# Fitting a nanobody to the helices of an MBF1-like protein

The surface covered by this nanobody was mostly helical, with a charged region of arginine, lysine and acidic side chains and a hydrophobic patch of leucines and isoleucines. It belonged to a putative bacterial transcription factor, an MBF1-like protein. All structures and outcomes here are computed predictions that have not been checked by experiment.

Target sequence: MTYLGRRIRELREAKGFLLRQVAAYIEADTALVSKLERGERKAQKNQLKKIAAFLEVDEKELELLWLADKIIDDIDQEPQGLNALNFVQGELAK

Starting nanobody: EVQLVESGGGVVQPGGSLRLSCVASRIIFGISVRAWYRQTPGNQRDWLATIILEDFKDYADSVKGRFTVSRDNAKNTVYLQMNSLRPEDTALYYCRDYRYDYWGQGTLVTVSS

Computed backbone of the complex, before any changes:
């Protein structure tokens, strides 16, 4: 399960919405929304905007999780992963 | 197993400040994604701020410029410094760690004259 998918499911369930309601709003099929929530499919950036609008949450929250999922996907289980991120953090802070 | 404990809530006058703490009971390996949320009765938990790694952070527009998230890795702690508090900031404040999918129990902040 991804960070983004977990948060989307939480928000949908807290509002009592069904998967098909989210799917209809973002103009996708229900299977896609189910896969996004389970982390079996990566969301597109335009889908994040629509999902945030429907769930009435700040898009930046979802975008941060979406980016975090991608970064973790690339470096999790890598012995040098944290060292590489520390290096990049230092470069971006210049 | 990771446990999160929020503290630092209380009663404060409008315009005042509070600093909330979120202590993790164990070192979190890998990429750390910590976030603060708040909740009023009958509503969902609203996102306030996220901090990734040491200092990559962003804020909800409603608190930007007034709230600052930070961390102290030596103490396994993430902070939320809240300045220029308003009555609408009254809520139960939650800390979350995404790696272990844990929420704290929350700390109550009341802003009233």
């Amino acid at each position: 399960m991804t960070y983004l998918g977990r948060r989307i499911r939480e928000l949908r369930e807290a509002k009592g919405f069904l998967l098909r309601q989210v799917a209809a709003y973002i103009e996708a099929d229900t299977a896609l929304v189910s896969k996004l929530e389970r982390g079996e499919r990566k969301a597109q950036k335009n889908q994040l905007k629509k999902i945030a609008a429907f769930l009435e949450v700040d898009e930046k929250e979802l975008e941060l999780l979406w980016l975090a999922d991608k970064i973790i996907d690339d470096i999790d289980q890598e012995p040098q992963g944290l060292n590489a991120l520390n290096f990049v953090q230092g470069e971006l802070a210049k | 197993e990771v446990q999160l404990v929020e503290s630092g809530g209380g009663v404060v006058q409008p315009g005042g400040s509070l600093r909330l703490s979120c202590v993790a009971s164990r070192i979190i390996f890998g990429i750390s994604v910590r976030a603060w949320y708040r909740q009023t009765p009958g509503n969902q938990r609203d996102w306030l701020a996220t901090i990734i790694l040491e200092d990559f952070k962003d804020y909800a527009d409603s608190v930007k410029g007034r709230f600052t998230v930070s961390r102290d890795n030596a103490k396994n702690t993430v902070y939320l410094q809240m300045n220029s508090l308003r009555p609408e900031d009254t809520a139960l404040y939650y800390c979350r760690d995404y790696r272990y999918d844990y929420w704290g129990q929350g700390t109550l902040v009341t802003v009233s004259s």

Numbering runs sequentially along each chain and follows no antibody scheme. Each design was made from, and compared with, the best one so far, called the template.

## CDR3 and the exposed salt bridges

Phe56Ile with Arg99Tyr ranked worse than the starting nanobody. Originally, Phe56 in CDR2 lay against target Gln89 and Leu92, while Arg99 in CDR3 formed a salt bridge with target Asp76. The new complex could not be modelled reliably, so the contacts could not show which substitution was responsible.

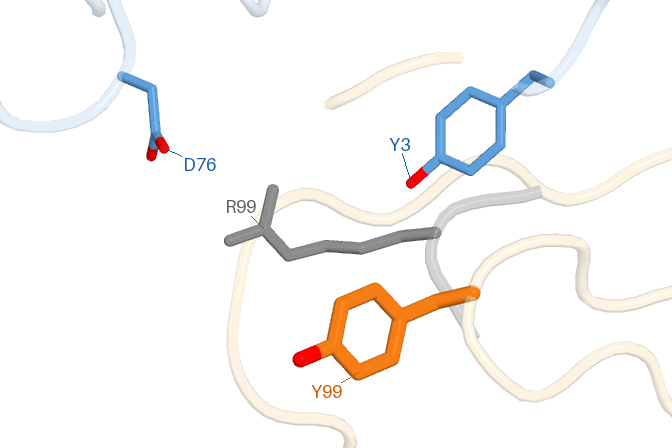
Arg99Tyr near target Tyr3 and Asp76, with the old side chain in gray, the new one in orange and target residues in blue. These views use one predicted model apiece and draw its polar contacts as dashes; the text goes by what most predictions agree on, which may be fewer bonds.

Arg99Lys alone was predicted to be neutral, and the template stayed as it was. Lysine kept the positive charge but lost the salt bridge to target Asp76, only grazing target Tyr3. That bridge therefore seemed dispensable, as exposed ion pairs often are.

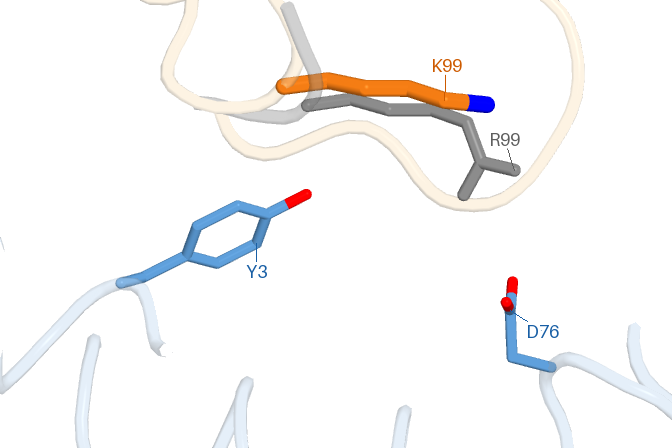
Arg99Lys beside target Tyr3 and Asp76.

Gly30Asp with Asp58Leu was predicted to be tolerated, with no gain, and was not kept. Binder position 30 brushed target Leu82 either way. In CDR2, Leu58 traded a salt bridge with target Lys60 for packing against that lysine and target Leu64. Binder Leu53 also reached target Gln89, but CDR1 lost contact with target Tyr3, Ile72 and Ile75, so gains and losses may have cancelled.

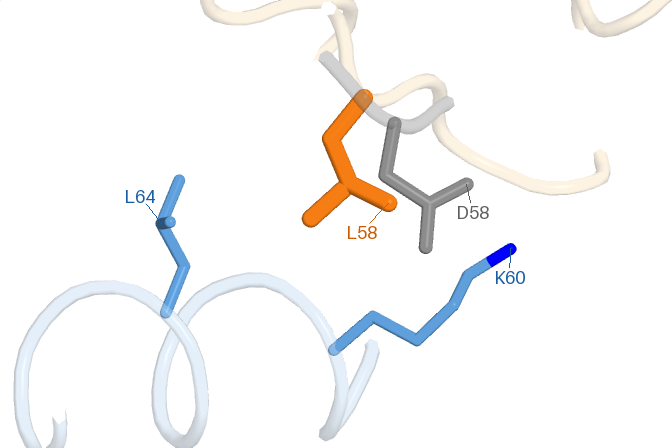
Asp58Leu with target Lys60 and Leu64.

## CDR1 and CDR2 along the C-terminal helices

Val33Leu with Phe56Leu ranked better and became the template. In CDR1, Val33 had rested on target Tyr3, whereas the longer Leu33 lightly touched target Leu64, Leu65 and Ala68. Binder Leu56 stayed on target Gln89 but gave up target Leu92, and framework Gln44 gained contact with target Leu11. The two leucines may have let the nanobody settle more comfortably, though neither was tested alone.

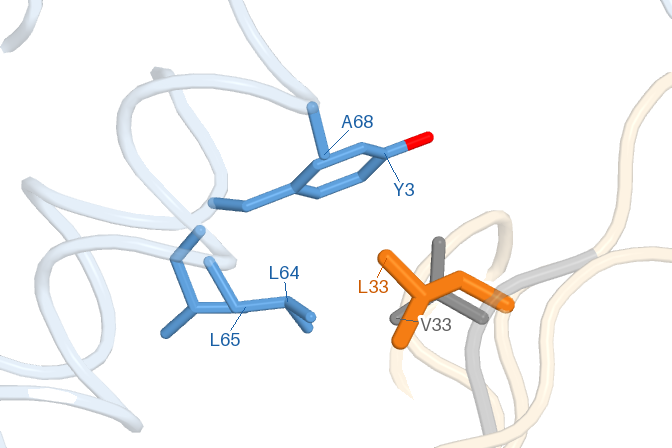
Val33Leu among target Tyr3, Leu64, Leu65 and Ala68.

Ile31Met was predicted to be deleterious and was dropped. Both side chains reached from CDR1 into the hydrophobic patch of target Ile72, Ile75, Leu82 and Leu85, so the local contacts did not explain the result. Farther away, binder Gln44 lost target Leu11. Possibly the branched isoleucine filled the patch at a lower cost in flexibility than methionine.

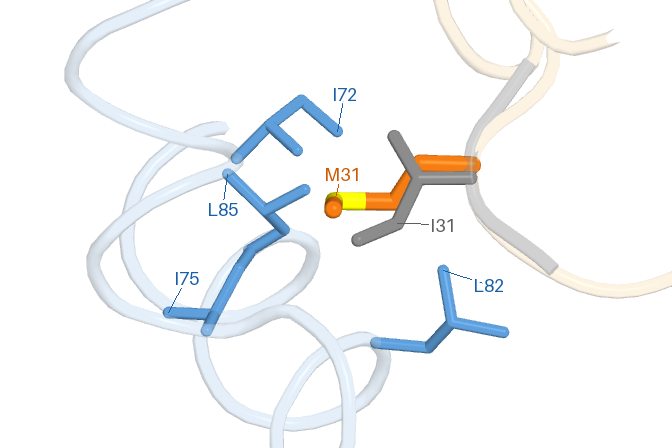
Ile31Met against target Ile72, Ile75, Leu82 and Leu85.

Gly30Pro with Asp58Arg gave a poorer predicted binder, leaving the template unchanged. Binder Gly30 had skimmed target Leu82, and binder Asp58 had paired with target Lys60. No dependable arrangement of the new complex emerged. Proline could have strained CDR1, or arginine could have been repelled by the lysine, but both explanations were conjecture.

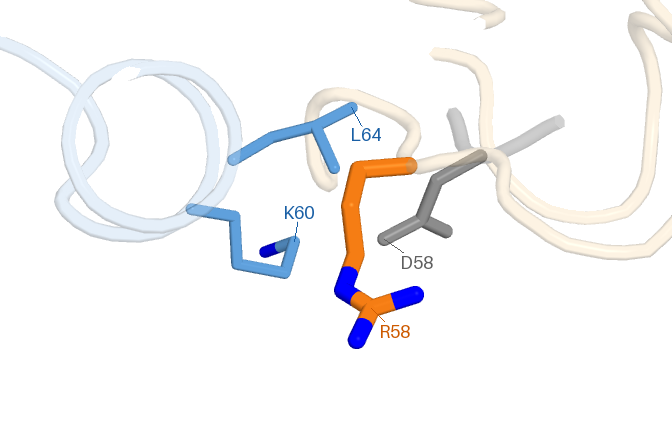
Asp58Arg near target Lys60 and Leu64.

Asp55Leu with Leu56Arg was predicted to be harmful and was set aside. Both original CDR2 residues had leaned on target Gln89. The pair of substitutions removed a negative charge and added a positive one, but the nanobody's placement became too uncertain to trace the effect to any contact.

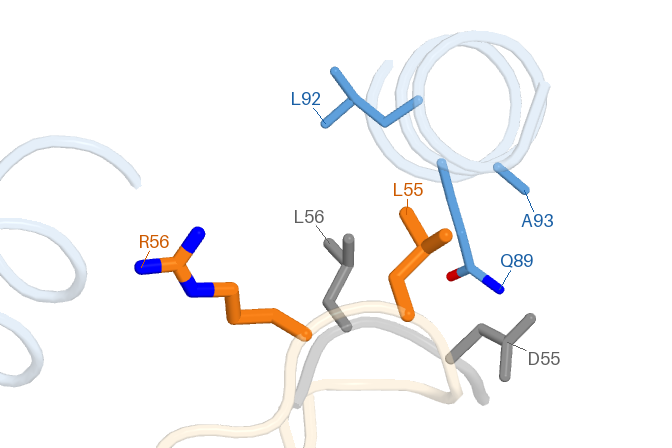
Asp55Leu and Leu56Arg beside target Gln89, Leu92 and Ala93.

## CDR3 at the N-terminal helix

Tyr98Leu was predicted to be beneficial and was carried forward. The binder's tyrosine had lain against target Tyr3 and Leu65 while its backbone hydrogen-bonded to target Arg6. Leucine kept only the backbone bond, and framework Tyr37 also stopped packing against target Glu61. Lost contacts did not explain an improvement, but one reading was that an aromatic ring was too bulky for this spot.

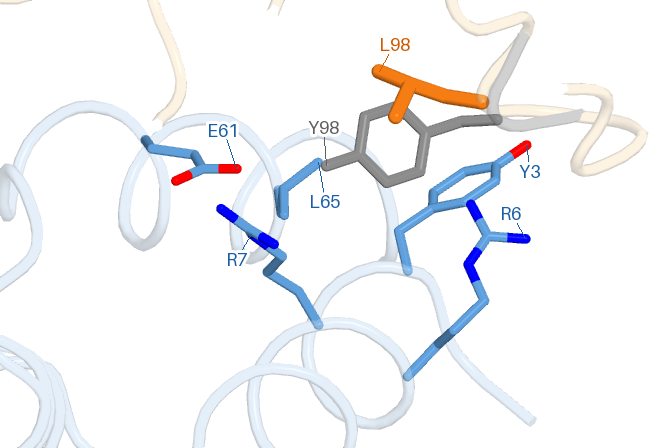
Tyr98Leu with target Tyr3, Arg6, Arg7, Glu61 and Leu65.

## CDR2 around target Leu85 and Gln89

Leu53Met ranked about the same, so leucine stayed. Binder Leu53 had spanned target Leu85 and Gln89, while methionine covered target Leu82 and Leu85, and binder Leu33 picked up target Tyr3. Another hydrophobic side chain with enough reach could apparently do the same job.

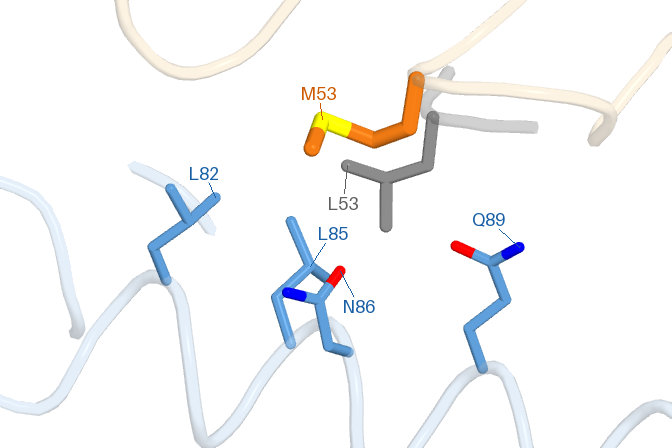
Leu53Met alongside target Leu82, Leu85, Asn86 and Gln89.

Leu53Thr with Leu56Phe ranked far worse and was discarded. The short, polar Thr53 made no lasting contact with the target, and Phe56 only grazed target Gln89. Binder Ile31 also lost target Leu85, although binder Arg99 gained target Tyr3. Uncovering Leu85 from both CDR1 and CDR2 was a plausible cause.

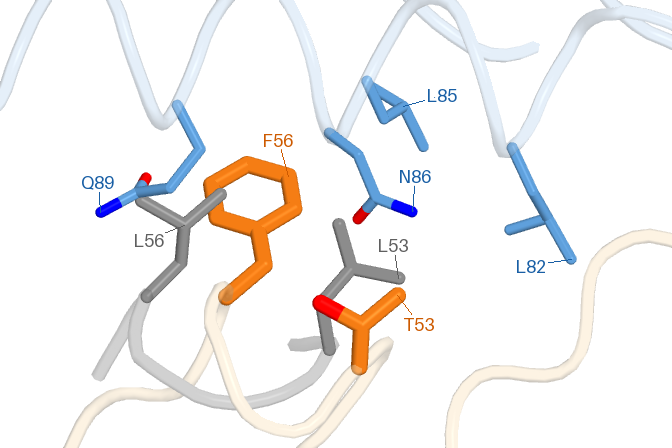
Leu53Thr and Leu56Phe near target Leu82, Leu85, Asn86 and Gln89.

Leu53Ile with Leu56Phe was predicted to be severely damaging, and the template was retained. This time binder position 53 kept target Leu85 and Gln89, but Phe56 moved onto target Leu64, Leu67, Ala68 and Ile71. Despite added packing on target Tyr3 and Gln89, the binder lost the Gln44 contact with target Leu11, the Arg45 backbone bond to target Arg7 and the Asp58 salt bridge to target Lys60. Accommodating the ring may have shifted the nanobody, though isoleucine's different branching could also have contributed.

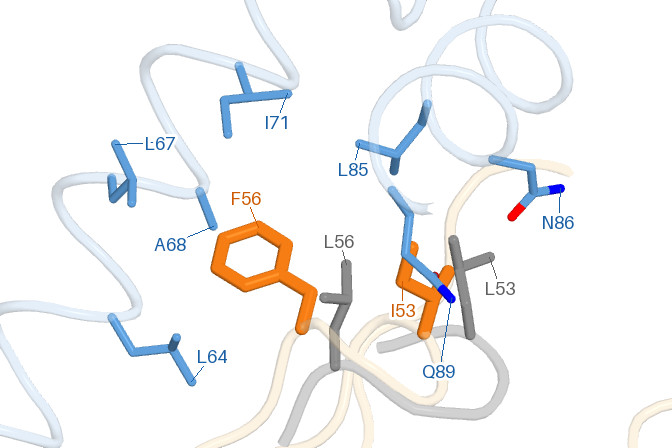
Leu53Ile and Leu56Phe with target Leu64, Leu67, Ala68, Ile71, Leu85 and Gln89.

Asp55Ser with Arg99Leu made a much poorer predicted binder and was not adopted. In the template, Asp55 lightly touched target Gln89 and Arg99 paired with target Asp76. The design yielded no trustworthy complex to inspect. Because Arg99Lys had shed the same bridge harmlessly, the missing positive charge or the change at position 55 seemed a likelier cause than the bridge alone.

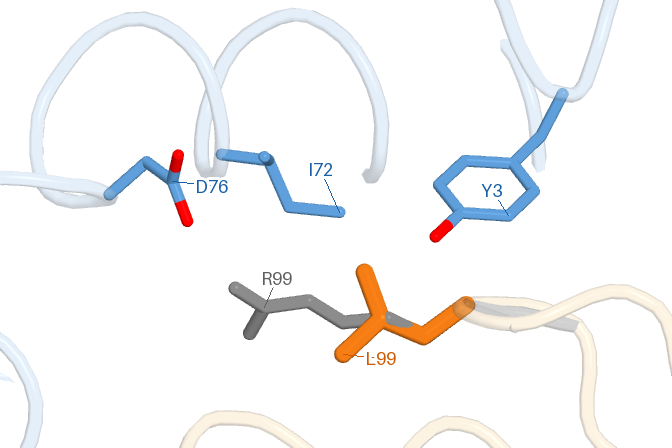
Arg99Leu near target Tyr3, Ile72 and Asp76.

Glu54Thr with Tyr59Ala was predicted to be advantageous, and this design became the template. Binder Glu54 had hardly reached target Gln89, whereas Thr54 hydrogen-bonded to it through both side chain and backbone, and the backbone of binder Asp55 joined in. Binder Ala59 kept the backbone bond to target Lys60, which needed no ring. A glutamine amide can both donate and accept hydrogen bonds, making the new network an appealing explanation, but the two substitutions were never separated.

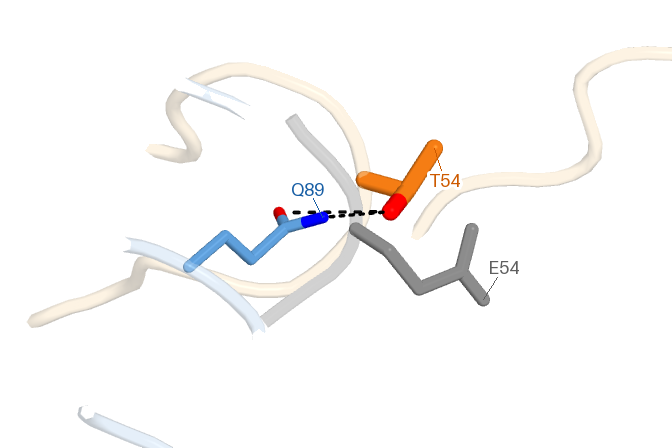
Glu54Thr beside target Gln89.

## The hydrophobic patch and its surroundings

Ile31Phe with Leu53Gly ranked far worse and was rejected. Binder Phe31 held on to target Leu85 but lost target Ile72 and Ile75, while Gly53 had no side chain to offer target Leu85 or Gln89. The hydrogen bonding from CDR2 to that glutamine thinned, and binder Arg99 parted from target Asp76. A larger residue in one loop apparently could not make up for a gap in the other.

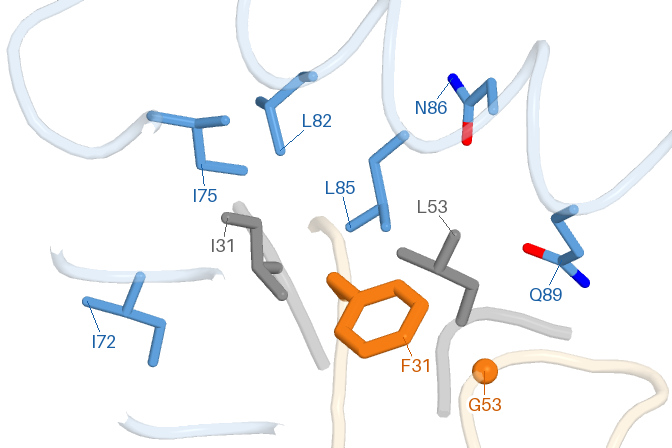
Ile31Phe and Leu53Gly with target Ile72, Ile75, Leu82, Leu85 and Gln89.

Ile31Met with Leu98Phe was predicted to be strongly deleterious, so neither was kept. Binder Met31 lost target Ile75, while Phe98 regained the contacts with target Tyr3 and Leu65 that tyrosine had made. Framework Tyr37 and Trp47 added packing, but binder Gln44 lost target Leu11 and binder Arg99 lost its salt bridge. The result agreed with the single substitutions, which had favored isoleucine over methionine at 31 and leucine over an aromatic residue at 98.

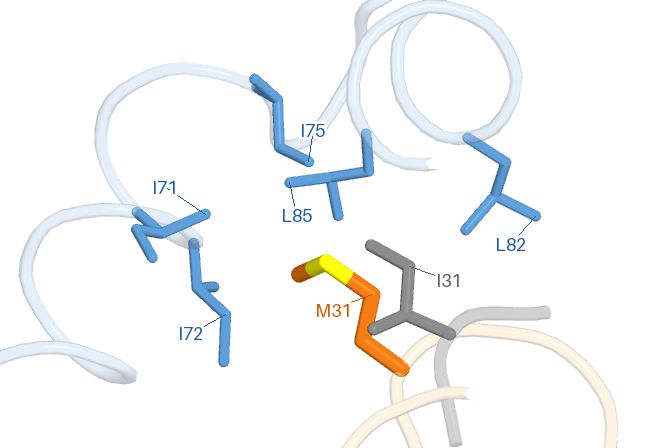
Ile31Met among target Ile71, Ile72, Ile75, Leu82 and Leu85.

Gly30Arg with Thr50Leu was a poorer predicted binder and did not replace the template. Binder Arg30 settled against target Leu82, and neighboring Ile31 exchanged target Ile72 for the same leucine. In CDR2, Leu50 lost threonine's contact with target Leu64, and Thr54 lost its side-chain bond to target Gln89. New packing by binder Leu33 on target Ile72 and binder Trp47 on target Leu64 seemingly did not compensate.

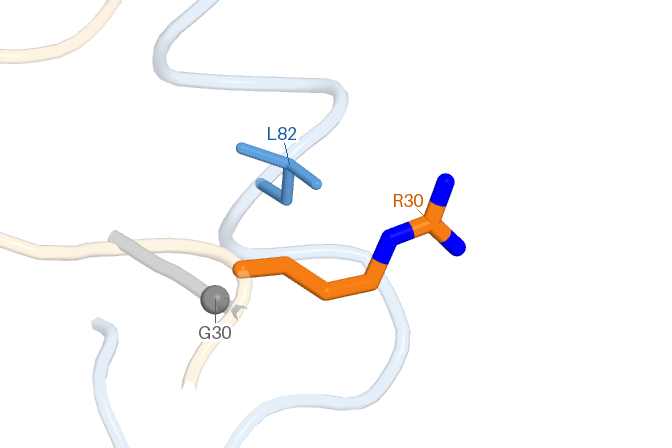
Gly30Arg next to target Leu82.

## The charges around target Arg6

Thr50Leu with Asp101Asn was predicted to be harmful and was left out. Here binder Leu50 did touch target Leu64, amid some repacking elsewhere. In CDR3, Asn101 stayed against target Arg6 but gave up the salt bridge, while removing a negative charge near target Glu10. The attraction may have been worth more than the relief from repulsion, although Thr50Leu, shared with the previous design, could equally have been responsible.

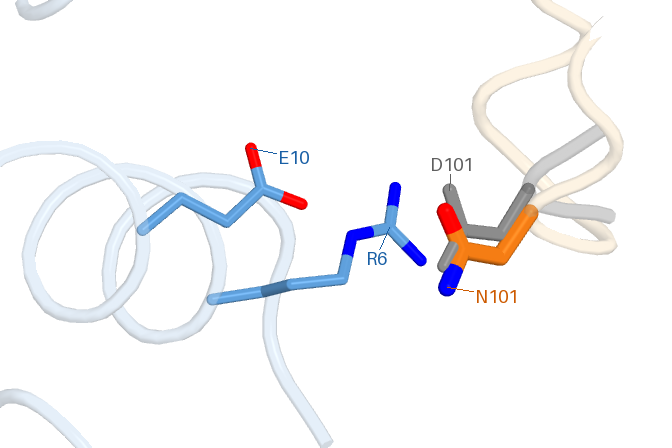
Asp101Asn with target Arg6 and Glu10.

## The interface as a whole

The best design overall carried Val33Leu, Glu54Thr, Phe56Leu, Tyr59Ala and Tyr98Leu. It ranked far better than the starting nanobody, and its interface was modelled with confidence.

Final nanobody: EVQLVESGGGVVQPGGSLRLSCVASRIIFGISLRAWYRQTPGNQRDWLATIILTDLKDAADSVKGRFTVSRDNAKNTVYLQMNSLRPEDTALYYCRDLRYDYWGQGTLVTVSS

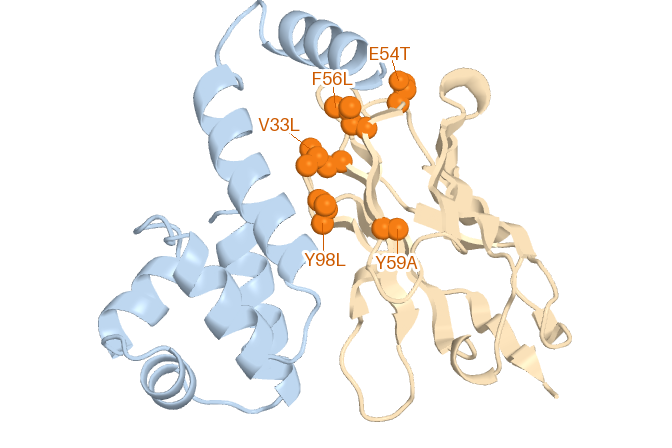
The whole final complex, with the target in pale blue, the binder in pale orange and side chains that differ from the start as orange spheres.

On the target's hydrophobic patch, the predictions favored aliphatic side chains of the right shape: binder Ile31 against target Ile72, Ile75 and Leu85, and leucine or methionine at binder position 53 over Leu85. They also favored leucine at 98 and, as a pair, at 33 and 56. Beside the patch, the preferred design offered target Gln89 a small hydroxyl side chain at binder position 54 and hydrogen bonds from the CDR2 backbone.

On the charged region, the favored design paired binder Asp58 and Asp61 with target Lys60, binder Arg96 with target Glu10, and binder Asp101 with target Arg6. Framework Tyr37, Gln44, Arg45 and Trp47 also made contacts there, though they were never varied. Arginine or lysine served at binder position 99, and alanine sufficed at 59, where the backbone made the contact.

The predictions argued most directly against methionine at binder position 31 and an aromatic ring at 98. With less certainty, because the substitutions came in pairs, they disfavored short or beta-branched residues at 53, phenylalanine or arginine at 56, leucine at 50, arginine at 58 and loss of charge at 99 or 101. Overall, they favored a good fit to the hydrophobic patch with the surrounding hydrogen bonds intact over extra bulk.